# Supplementary Note: Sequence Edits to a Minibinder Against a TY-Chap Domain Protein

Target, a bacterial TY-Chap central domain-containing protein: MCYQEAMNPAEIATALAIEETLGSNPAYRKVEDRLYVVKQGSAIVMINIVPWSQDKAMVRCVAQVVKGIELNGKLARQLLELNARMRFGAFAYEPVDQVVLFMHSILGGHTLDADELTTTLRDVALIADEYDDKLVELYGGQRMRDLMEEAAVERLIDLDPDSFEFETP

Starting binder, a 65-residue minibinder: HPPTKAELKQALRDADKEQNALYKELQALKASPDRDSPATKARMDEIYWQQAELFVRAFKLREAL

The structures and binding effects described here are plausible, but all are computed predictions, not measurements.

## Round 1: tyrosine 48 to valine

Tyr48, on the binder's second helix, packs against the target's Lys39, Ile44 and Met148. The edit is predicted to be neutral for binding, and the starting design stays the running best. Val48 only grazes Lys39, Met148 and Ala151. Elsewhere, binder Glu53 gains a salt bridge with target Arg29 while Arg57 loses one with Glu32, an exchange that may balance out.

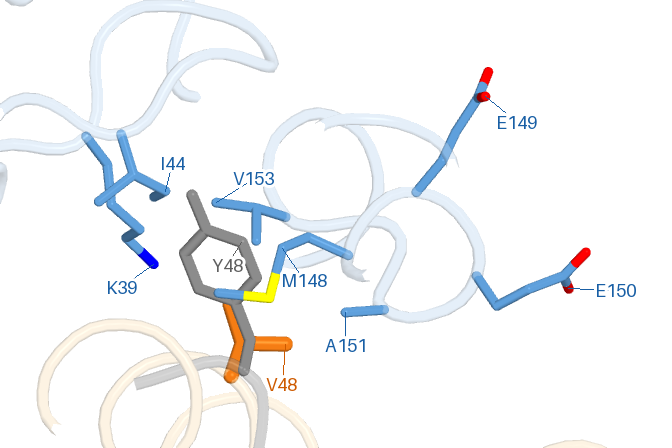
Tyrosine 48 to valine, with the old side chain in gray, the new one in orange and target residues including Lys39, Ile44 and Met148 in blue. Dashes in these pictures mark polar contacts in a single prediction; the text counts only contacts that most of the models share.

## Round 2: aspartate 45 to glutamate

Asp45, also on helix 2, lightly touches the target's Ala151 and Ala152. The variant is annotated as affinity-enhancing by the model, and it becomes the running best. Glu45 now packs on target Val153, and binder Phe55 gains a backbone hydrogen bond to Gln64. The likely reason is reach: glutamate keeps the negative charge on a longer side chain.

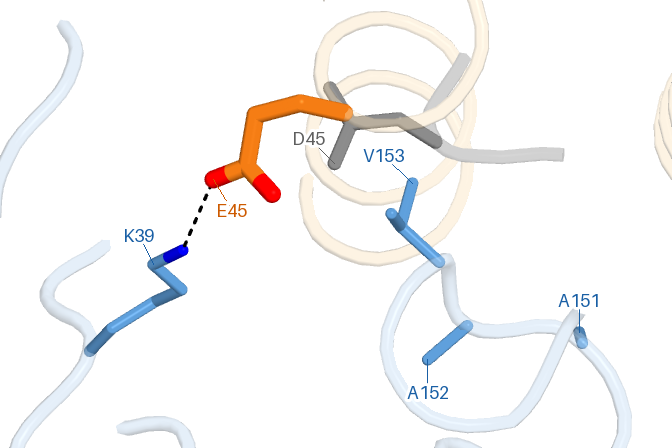
Aspartate 45 to glutamate, shown with target residues Lys39, Ala151, Ala152 and Val153.

## Round 3: alanine 52 to asparagine

Ala52 sits mid-helix 2 against the target's Ile44. The binder bearing this edit is predicted to engage the target less tightly than the running best does, so it is set aside. Asn52 touches both Ile44 and Met148, but the pose shifts and Tyr48 loses Met148. A polar amide is probably a poor match for these two hydrophobic side chains.

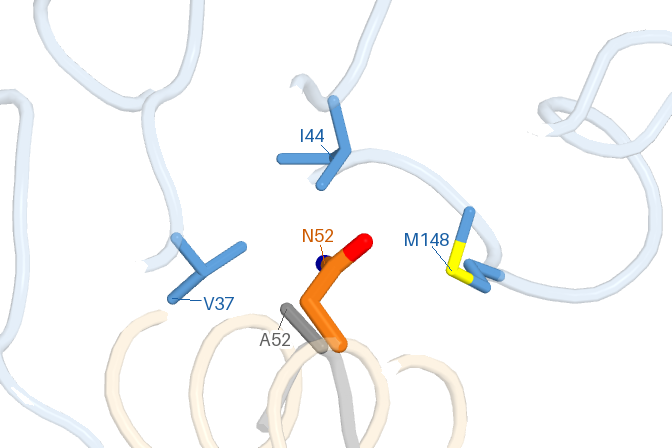
Alanine 52 to asparagine, shown with target residues Val37, Ile44 and Met148.

## Round 4: glutamine 27 to lysine, tyrosine 48 to valine, arginine 57 to glutamate

Gln27, on helix 1, has no steady contact. Tyr48 packs on the target's Lys39, Ile44, Met148 and Val153. Arg57, on helix 2, forms a salt bridge with Glu32 and a hydrogen bond to the backbone of Val31. Predicted standing of this substitution set against the running best: it underperforms it, and is not kept. Lys27 brushes Glu149, Val48 keeps Lys39 and Met148, and Glu57 holds nothing steadily. Putting a negative charge near Glu32 may hurt, though the three edits cannot be separated.

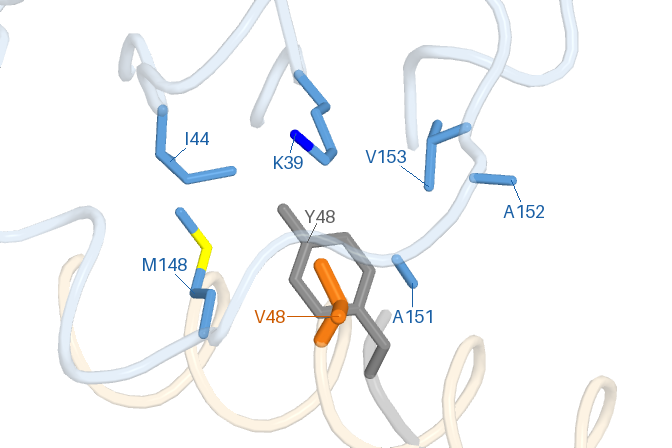
Tyrosine 48 to valine from this set, shown with target residues including Lys39, Ile44, Met148 and Val153.

## Round 5: tyrosine 23 to phenylalanine, phenylalanine 59 to histidine

Tyr23, on helix 1, makes no steady contact. Phe59, on helix 2, packs on the target's Met46, Val62, Gln64, Glu94 and Leu101. Given both edits, the model expects diminished binding, and the running best stands. Phe23 lightly touches Leu147 and Glu149, while His59 keeps only Met46 and Leu101. Binder Arg62 also ends up near the like-charged Lys67, which may contribute; neither edit is isolated.

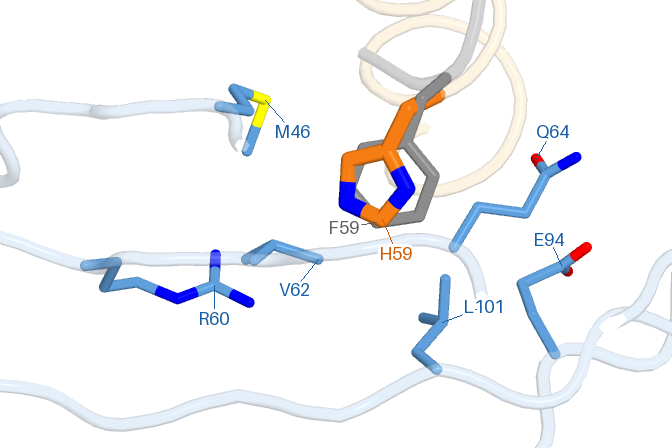
Phenylalanine 59 to histidine, shown with target residues including Met46, Val62, Gln64 and Leu101.

## Round 6: arginine 57 to proline

Arg57 pairs with the target's Glu32, packs on Val31 and hydrogen-bonds to that residue's backbone. In this variant, the binder's hold on the target is predicted to be much weaker, and the edit is dropped. Pro57 makes no steady contact, the pose shifts, and neighboring Val56 loses Val37 and Met46. Proline tends to disrupt a helix, which probably adds to the loss of the charged pair.

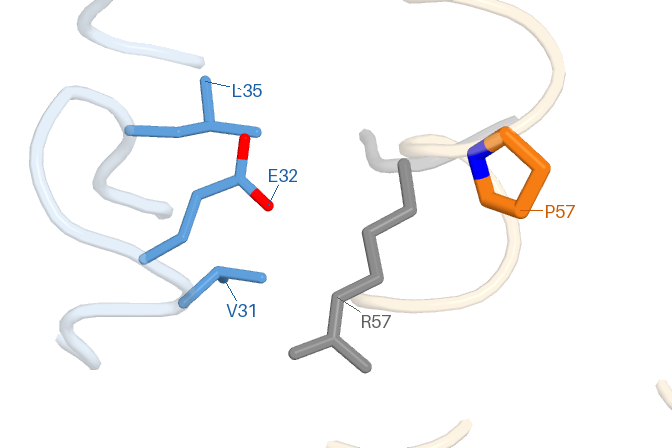
Arginine 57 to proline, shown with target residues Val31, Glu32 and Leu35.

## Round 7: tyrosine 23 to phenylalanine, leucine 26 to serine, phenylalanine 59 to histidine

This set is the round 5 pair plus an edit at Leu26, a helix 1 residue that, like Tyr23, lacks steady contact. Phe59 again starts on the target's Met46, Val62, Gln64, Glu94 and Leu101. Together the three edits are predicted to be favorable for binding, and all are carried forward. Phe23 now packs on Asp146, Leu147, Met148 and Glu149, Ser26 packs on Glu149, and His59 keeps Met46 and Leu101. Since round 5 lacked only the serine, that residue appears to tip the balance here, perhaps because a small polar side chain suits the space beside Glu149.

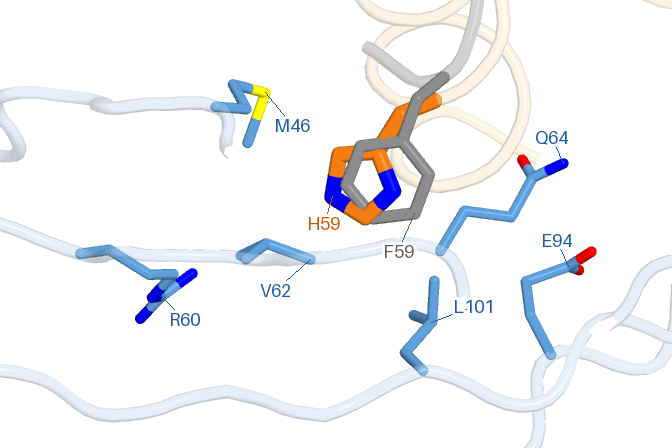
Phenylalanine 59 to histidine from this set, shown with target residues including Met46, Val62, Gln64 and Leu101.

## Round 8: aspartate 16 to tyrosine, tryptophan 49 to tyrosine, phenylalanine 55 to methionine

Asp16, on helix 1, forms a salt bridge with the target's Lys67. On helix 2, Trp49 packs on Ala27, Tyr28, Arg29, Val37 and Lys39, and Phe55 on Met144, Leu147 and Met148. The triple variant is annotated as strongly affinity-lowering by the model, and the running best is unchanged. The model does not settle on a reliable placement, so no new contacts can be read. Losing the charge opposite Lys67 may matter, but no single edit can be blamed.

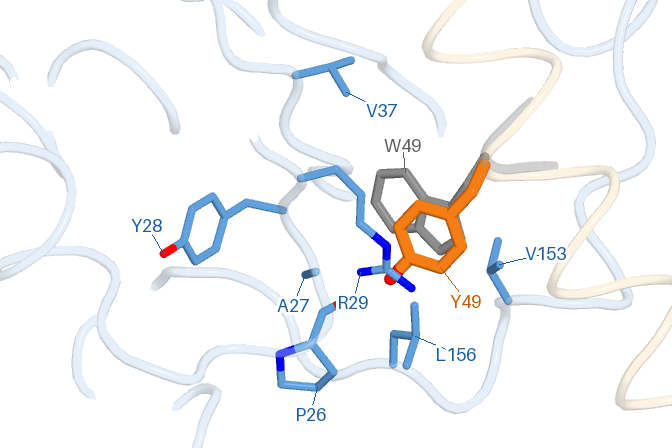
Tryptophan 49 to tyrosine, laid onto the earlier design's pose, with target residues including Ala27, Tyr28, Arg29 and Val37.

## Round 9: alanine 52 to tyrosine, phenylalanine 55 to glutamate, arginine 62 to methionine

All three residues lie on helix 2. Ala52 packs on the target's Val37, Phe55 on Met144, Leu147 and Met148, and Arg62 forms salt bridges with Glu94 and Asp97. The binder bearing these edits is predicted to engage the target far less tightly than the running best does, and it is discarded. Again the modelled placement is too uncertain to give contacts. A charge among hydrophobic residues and the loss of Arg62's pairings are both plausible causes, not separable here.

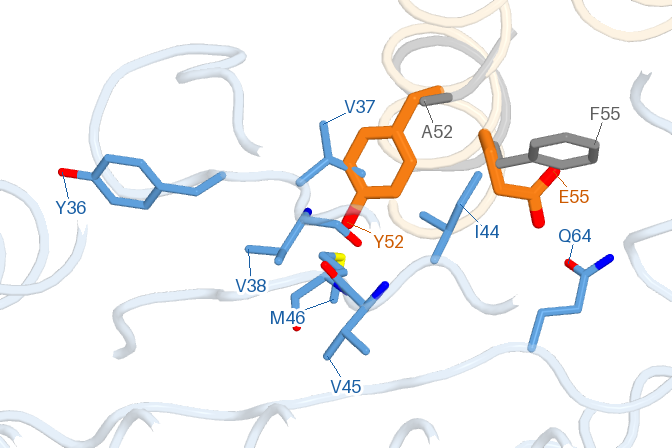
Phenylalanine 55 to glutamate and alanine 52 to tyrosine, laid onto the earlier design's pose, with target residues including Val37, Ile44, Met46 and Gln64.

## Round 10: lysine 30 to arginine, phenylalanine 55 to leucine

Lys30, on helix 1, pairs with the target's Glu149; Phe55 packs on Met144, Leu147 and Met148. Predicted standing against the running best: this pair matches it, and is not adopted. Arg30 keeps the salt bridge and adds Ala151, while Leu55 packs on Ile44 and Met148. Both edits preserve the character of the original, one charged and one hydrophobic, which fits the small effect.

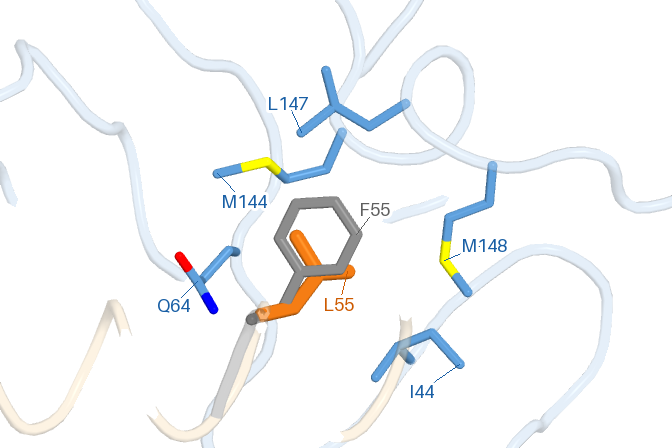
Phenylalanine 55 to leucine, shown with target residues Ile44, Gln64, Met144, Leu147 and Met148.

## Round 11: histidine 1 to leucine

His1, in the loop at the start of the chain, makes no steady contact with the target. Given this edit, the model expects binding that is unaltered, and the running best remains. Leu1 has no steady contact either, so there is little for the change to affect.

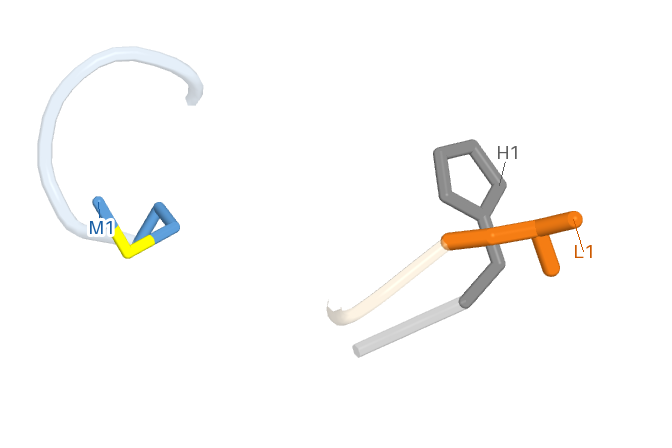
Histidine 1 to leucine, shown with target residue Met1.

## Round 12: tyrosine 48 to arginine

In the running best, Tyr48 packs on the target's Lys39, Ile44 and Met148. In the arginine 48 variant, the binder's hold on the target is predicted to be weaker, and the edit is not kept. Arg48 gains a salt bridge with Glu150 but sits near Lys39. The pose shifts, and Asp16 loses its pairing with Lys67. Repulsion from Lys39 may outweigh the new pairing.

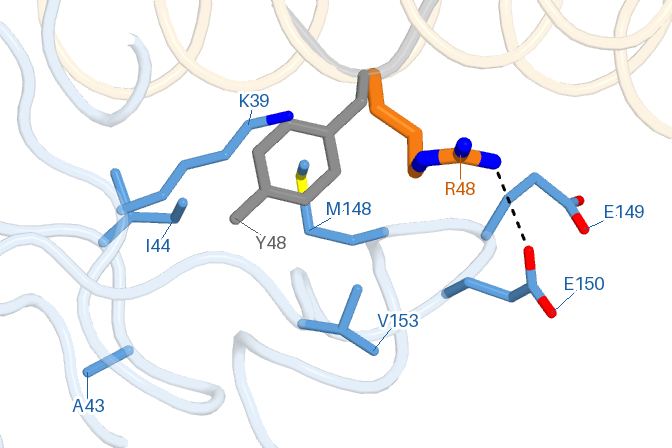
Tyrosine 48 to arginine, shown with target residues including Lys39, Ile44, Met148 and Glu150.

## Round 13: tyrosine 48 to valine

This is the round 1 edit on the newer background, where Tyr48 again packs on the target's Lys39, Ile44 and Met148. It is now predicted to be strongly unfavorable for binding, and it is rejected. Val48 packs on Lys39, Glu149 and Ala151, while Phe23 loses Glu149 and Glu45 loses its salt bridge with Arg29. These changes do not fully explain so large a drop, or why the first attempt was neutral.

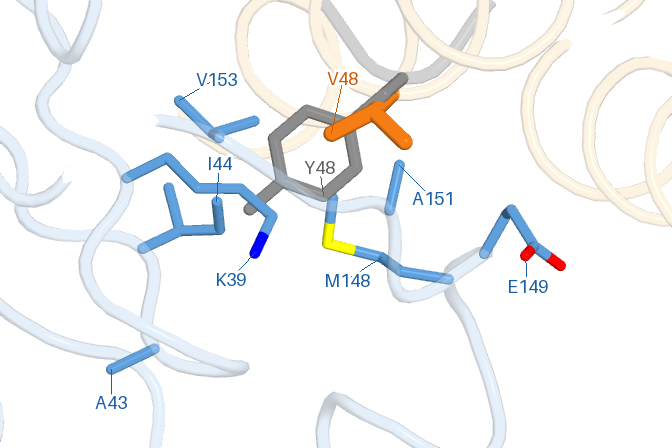
Tyrosine 48 to valine on the newer background, shown with target residues including Lys39, Ile44, Met148 and Ala151.

## Round 14: glutamine 51 to asparagine, alanine 52 to leucine, arginine 57 to methionine

On helix 2, Gln51 hydrogen-bonds to the backbone of the target's Leu147 and packs on Met148, Ala52 packs on Val37, and Arg57 pairs with Glu32. The set is annotated as affinity-lowering in the predictions, and goes no further. Asn51 keeps its contacts, Leu52 moves to Met148, and Met57 holds nothing steadily. Glu45 also loses Arg29, so two charged pairs are gone, a possible cause in a set that cannot be untangled.

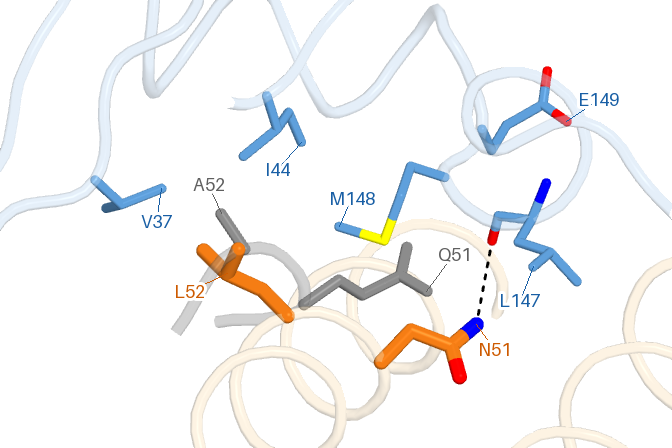
Glutamine 51 to asparagine and alanine 52 to leucine, shown with target residues including Val37, Leu147 and Met148.

## Round 15: glutamate 45 to tyrosine, arginine 57 to phenylalanine

Glu45 forms a salt bridge with the target's Arg29 and packs on Val153; Arg57 pairs with Glu32. The binder bearing both edits is predicted to engage the target as tightly as the running best does, which stays in place. Tyr45 hydrogen-bonds to Arg29 and packs on Val153 and Leu156, whereas Phe57 merely grazes Met1 and Cys2. The tyrosine's contacts may offset the lost charged pairs.

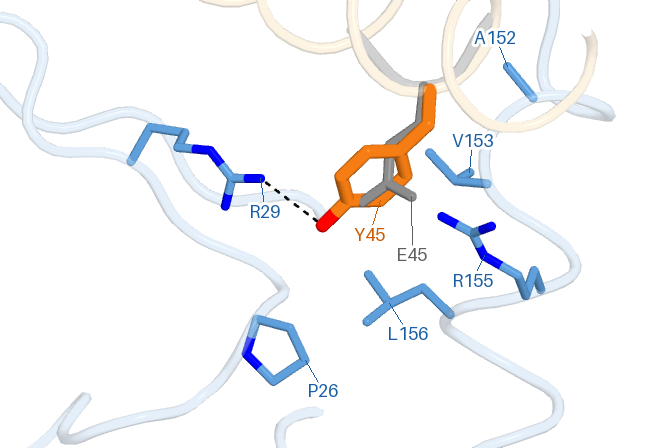
Glutamate 45 to tyrosine, shown with target residues including Arg29, Val153 and Leu156.

## Round 16: glutamine 51 to tyrosine

Gln51 hydrogen-bonds to the backbone of the target's Leu147 and packs on Met148. Predicted standing against the running best: the tyrosine variant matches it, and is not taken up. Tyr51 hydrogen-bonds to Gln64 and Gln142 and packs on Gln64, Met144 and Leu147. The pose shifts, and Lys30 loses its salt bridge with Glu149, which may cancel the gain.

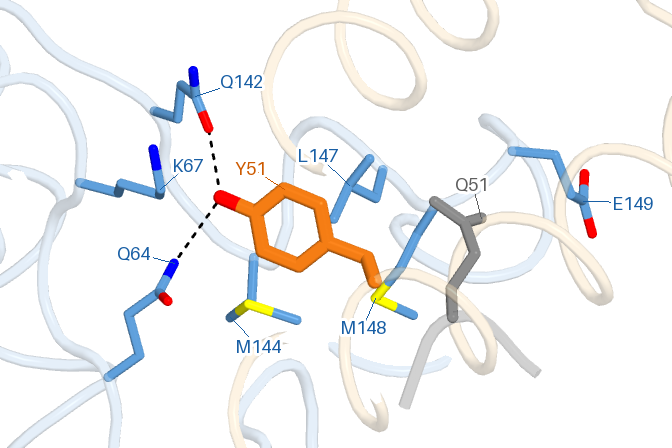
Glutamine 51 to tyrosine, shown with target residues including Gln64, Gln142, Met144 and Leu147.

## Round 17: tyrosine 48 to glutamate, tryptophan 49 to glutamate

Tyr48 packs on the target's Lys39, Ile44 and Met148, and neighboring Trp49 on Ala27, Tyr28, Arg29, Val37 and Lys39. Given both edits, the model expects improved binding, and the pair joins the running best. The pose shifts: Glu48 packs on Glu149, Ala151 and Ala152, Glu49 on Arg155, and Leu12 on Glu94 and Val96. Opposite charges at Glu49 and Arg155 may help, but the two edits are not tested apart.

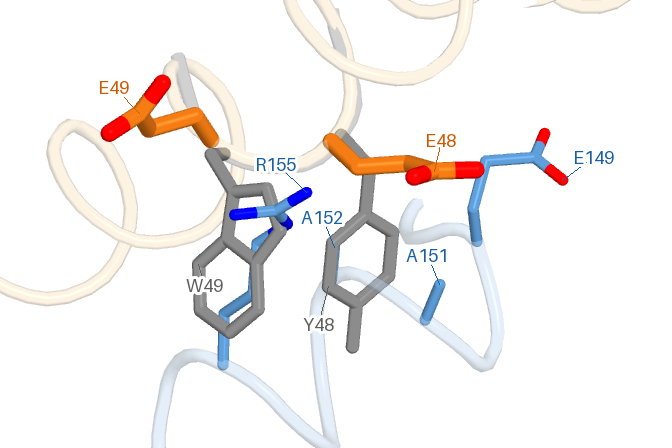
Tyrosine 48 to glutamate and tryptophan 49 to glutamate, with the old binder laid onto the new pose and target residues Glu149, Ala151, Ala152 and Arg155.

## Round 18: lysine 60 to aspartate

Lys60, near the end of helix 2, packs on the target's Glu32 and Leu35 and forms a salt bridge with Glu32. In the aspartate variant, the binder's hold on the target is predicted to be far weaker, and the edit is refused. No reliable placement emerges, so new contacts cannot be described. Reversing the charge opposite Glu32 would replace attraction with repulsion, a likely cause.

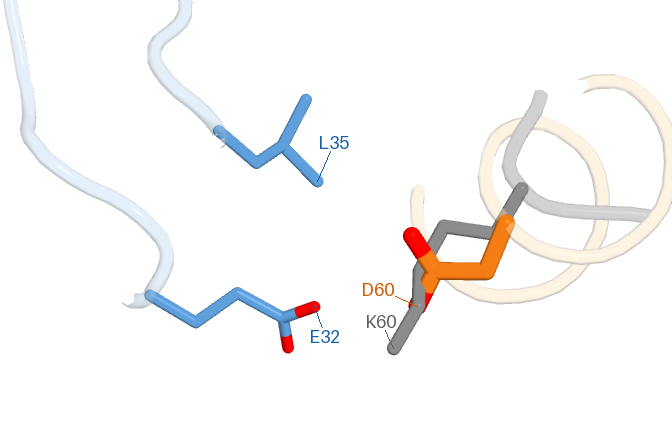
Lysine 60 to aspartate, laid onto the earlier design's pose, with target residues Glu32 and Leu35.

## The final design

The best design overall is the one from round 17, predicted to bind far better than the start. It carries phenylalanine 23, serine 26, glutamate 45, glutamate 48, glutamate 49 and histidine 59.

Final binder: HPPTKAELKQALRDADKEQNALFKESQALKASPDRDSPATKARMEEIEEQQAELFVRAHKLREAL

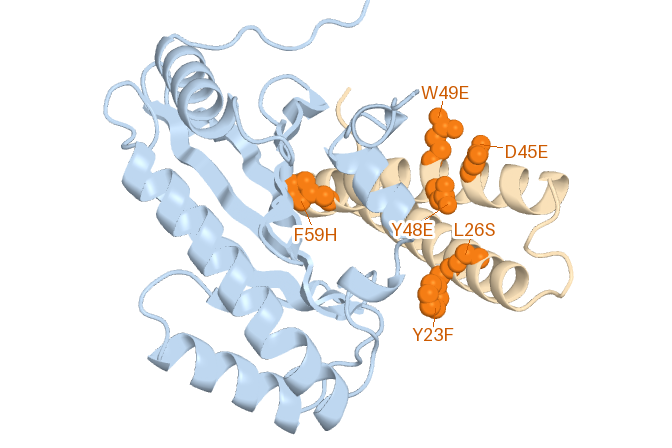
The whole final complex, with the target in pale blue, the binder in pale orange and the side chains that differ from the start as orange spheres.

## What this target wants from a binder

The predictions favor a hydrophobic center flanked by matched charges. Position 55 anchors the center, among the target's Ile44, Met46, Met144 and Met148. It calls for a hydrophobic side chain: leucine is tolerated alongside arginine 30, while glutamate and methionine appear only in sets that fare far worse. Position 52 seems best left as small alanine; asparagine alone is unfavorable, and leucine and tyrosine occur only in losing sets.

Around this center, positive charge is favored at position 60, facing Glu32, where reversal is predicted to be very costly. Lys30 facing Glu149, Arg62 facing Asp97 and Asp16 facing Lys67 follow the same logic, with less direct evidence. At position 57, proline is the clearest thing to avoid; losing the arginine's charge is not always costly, as the phenylalanine set shows.

On helix 1, phenylalanine 23 against Leu147 works alongside a small polar serine 26 near Glu149. Position 45 favors glutamate over aspartate, and tyrosine may serve. Glutamates at 48 and 49 are favored as a pair, whereas arginine at 48 is unfavorable and valine there depends on its background. Position 51 accepts glutamine or tyrosine, and position 1 appears not to matter.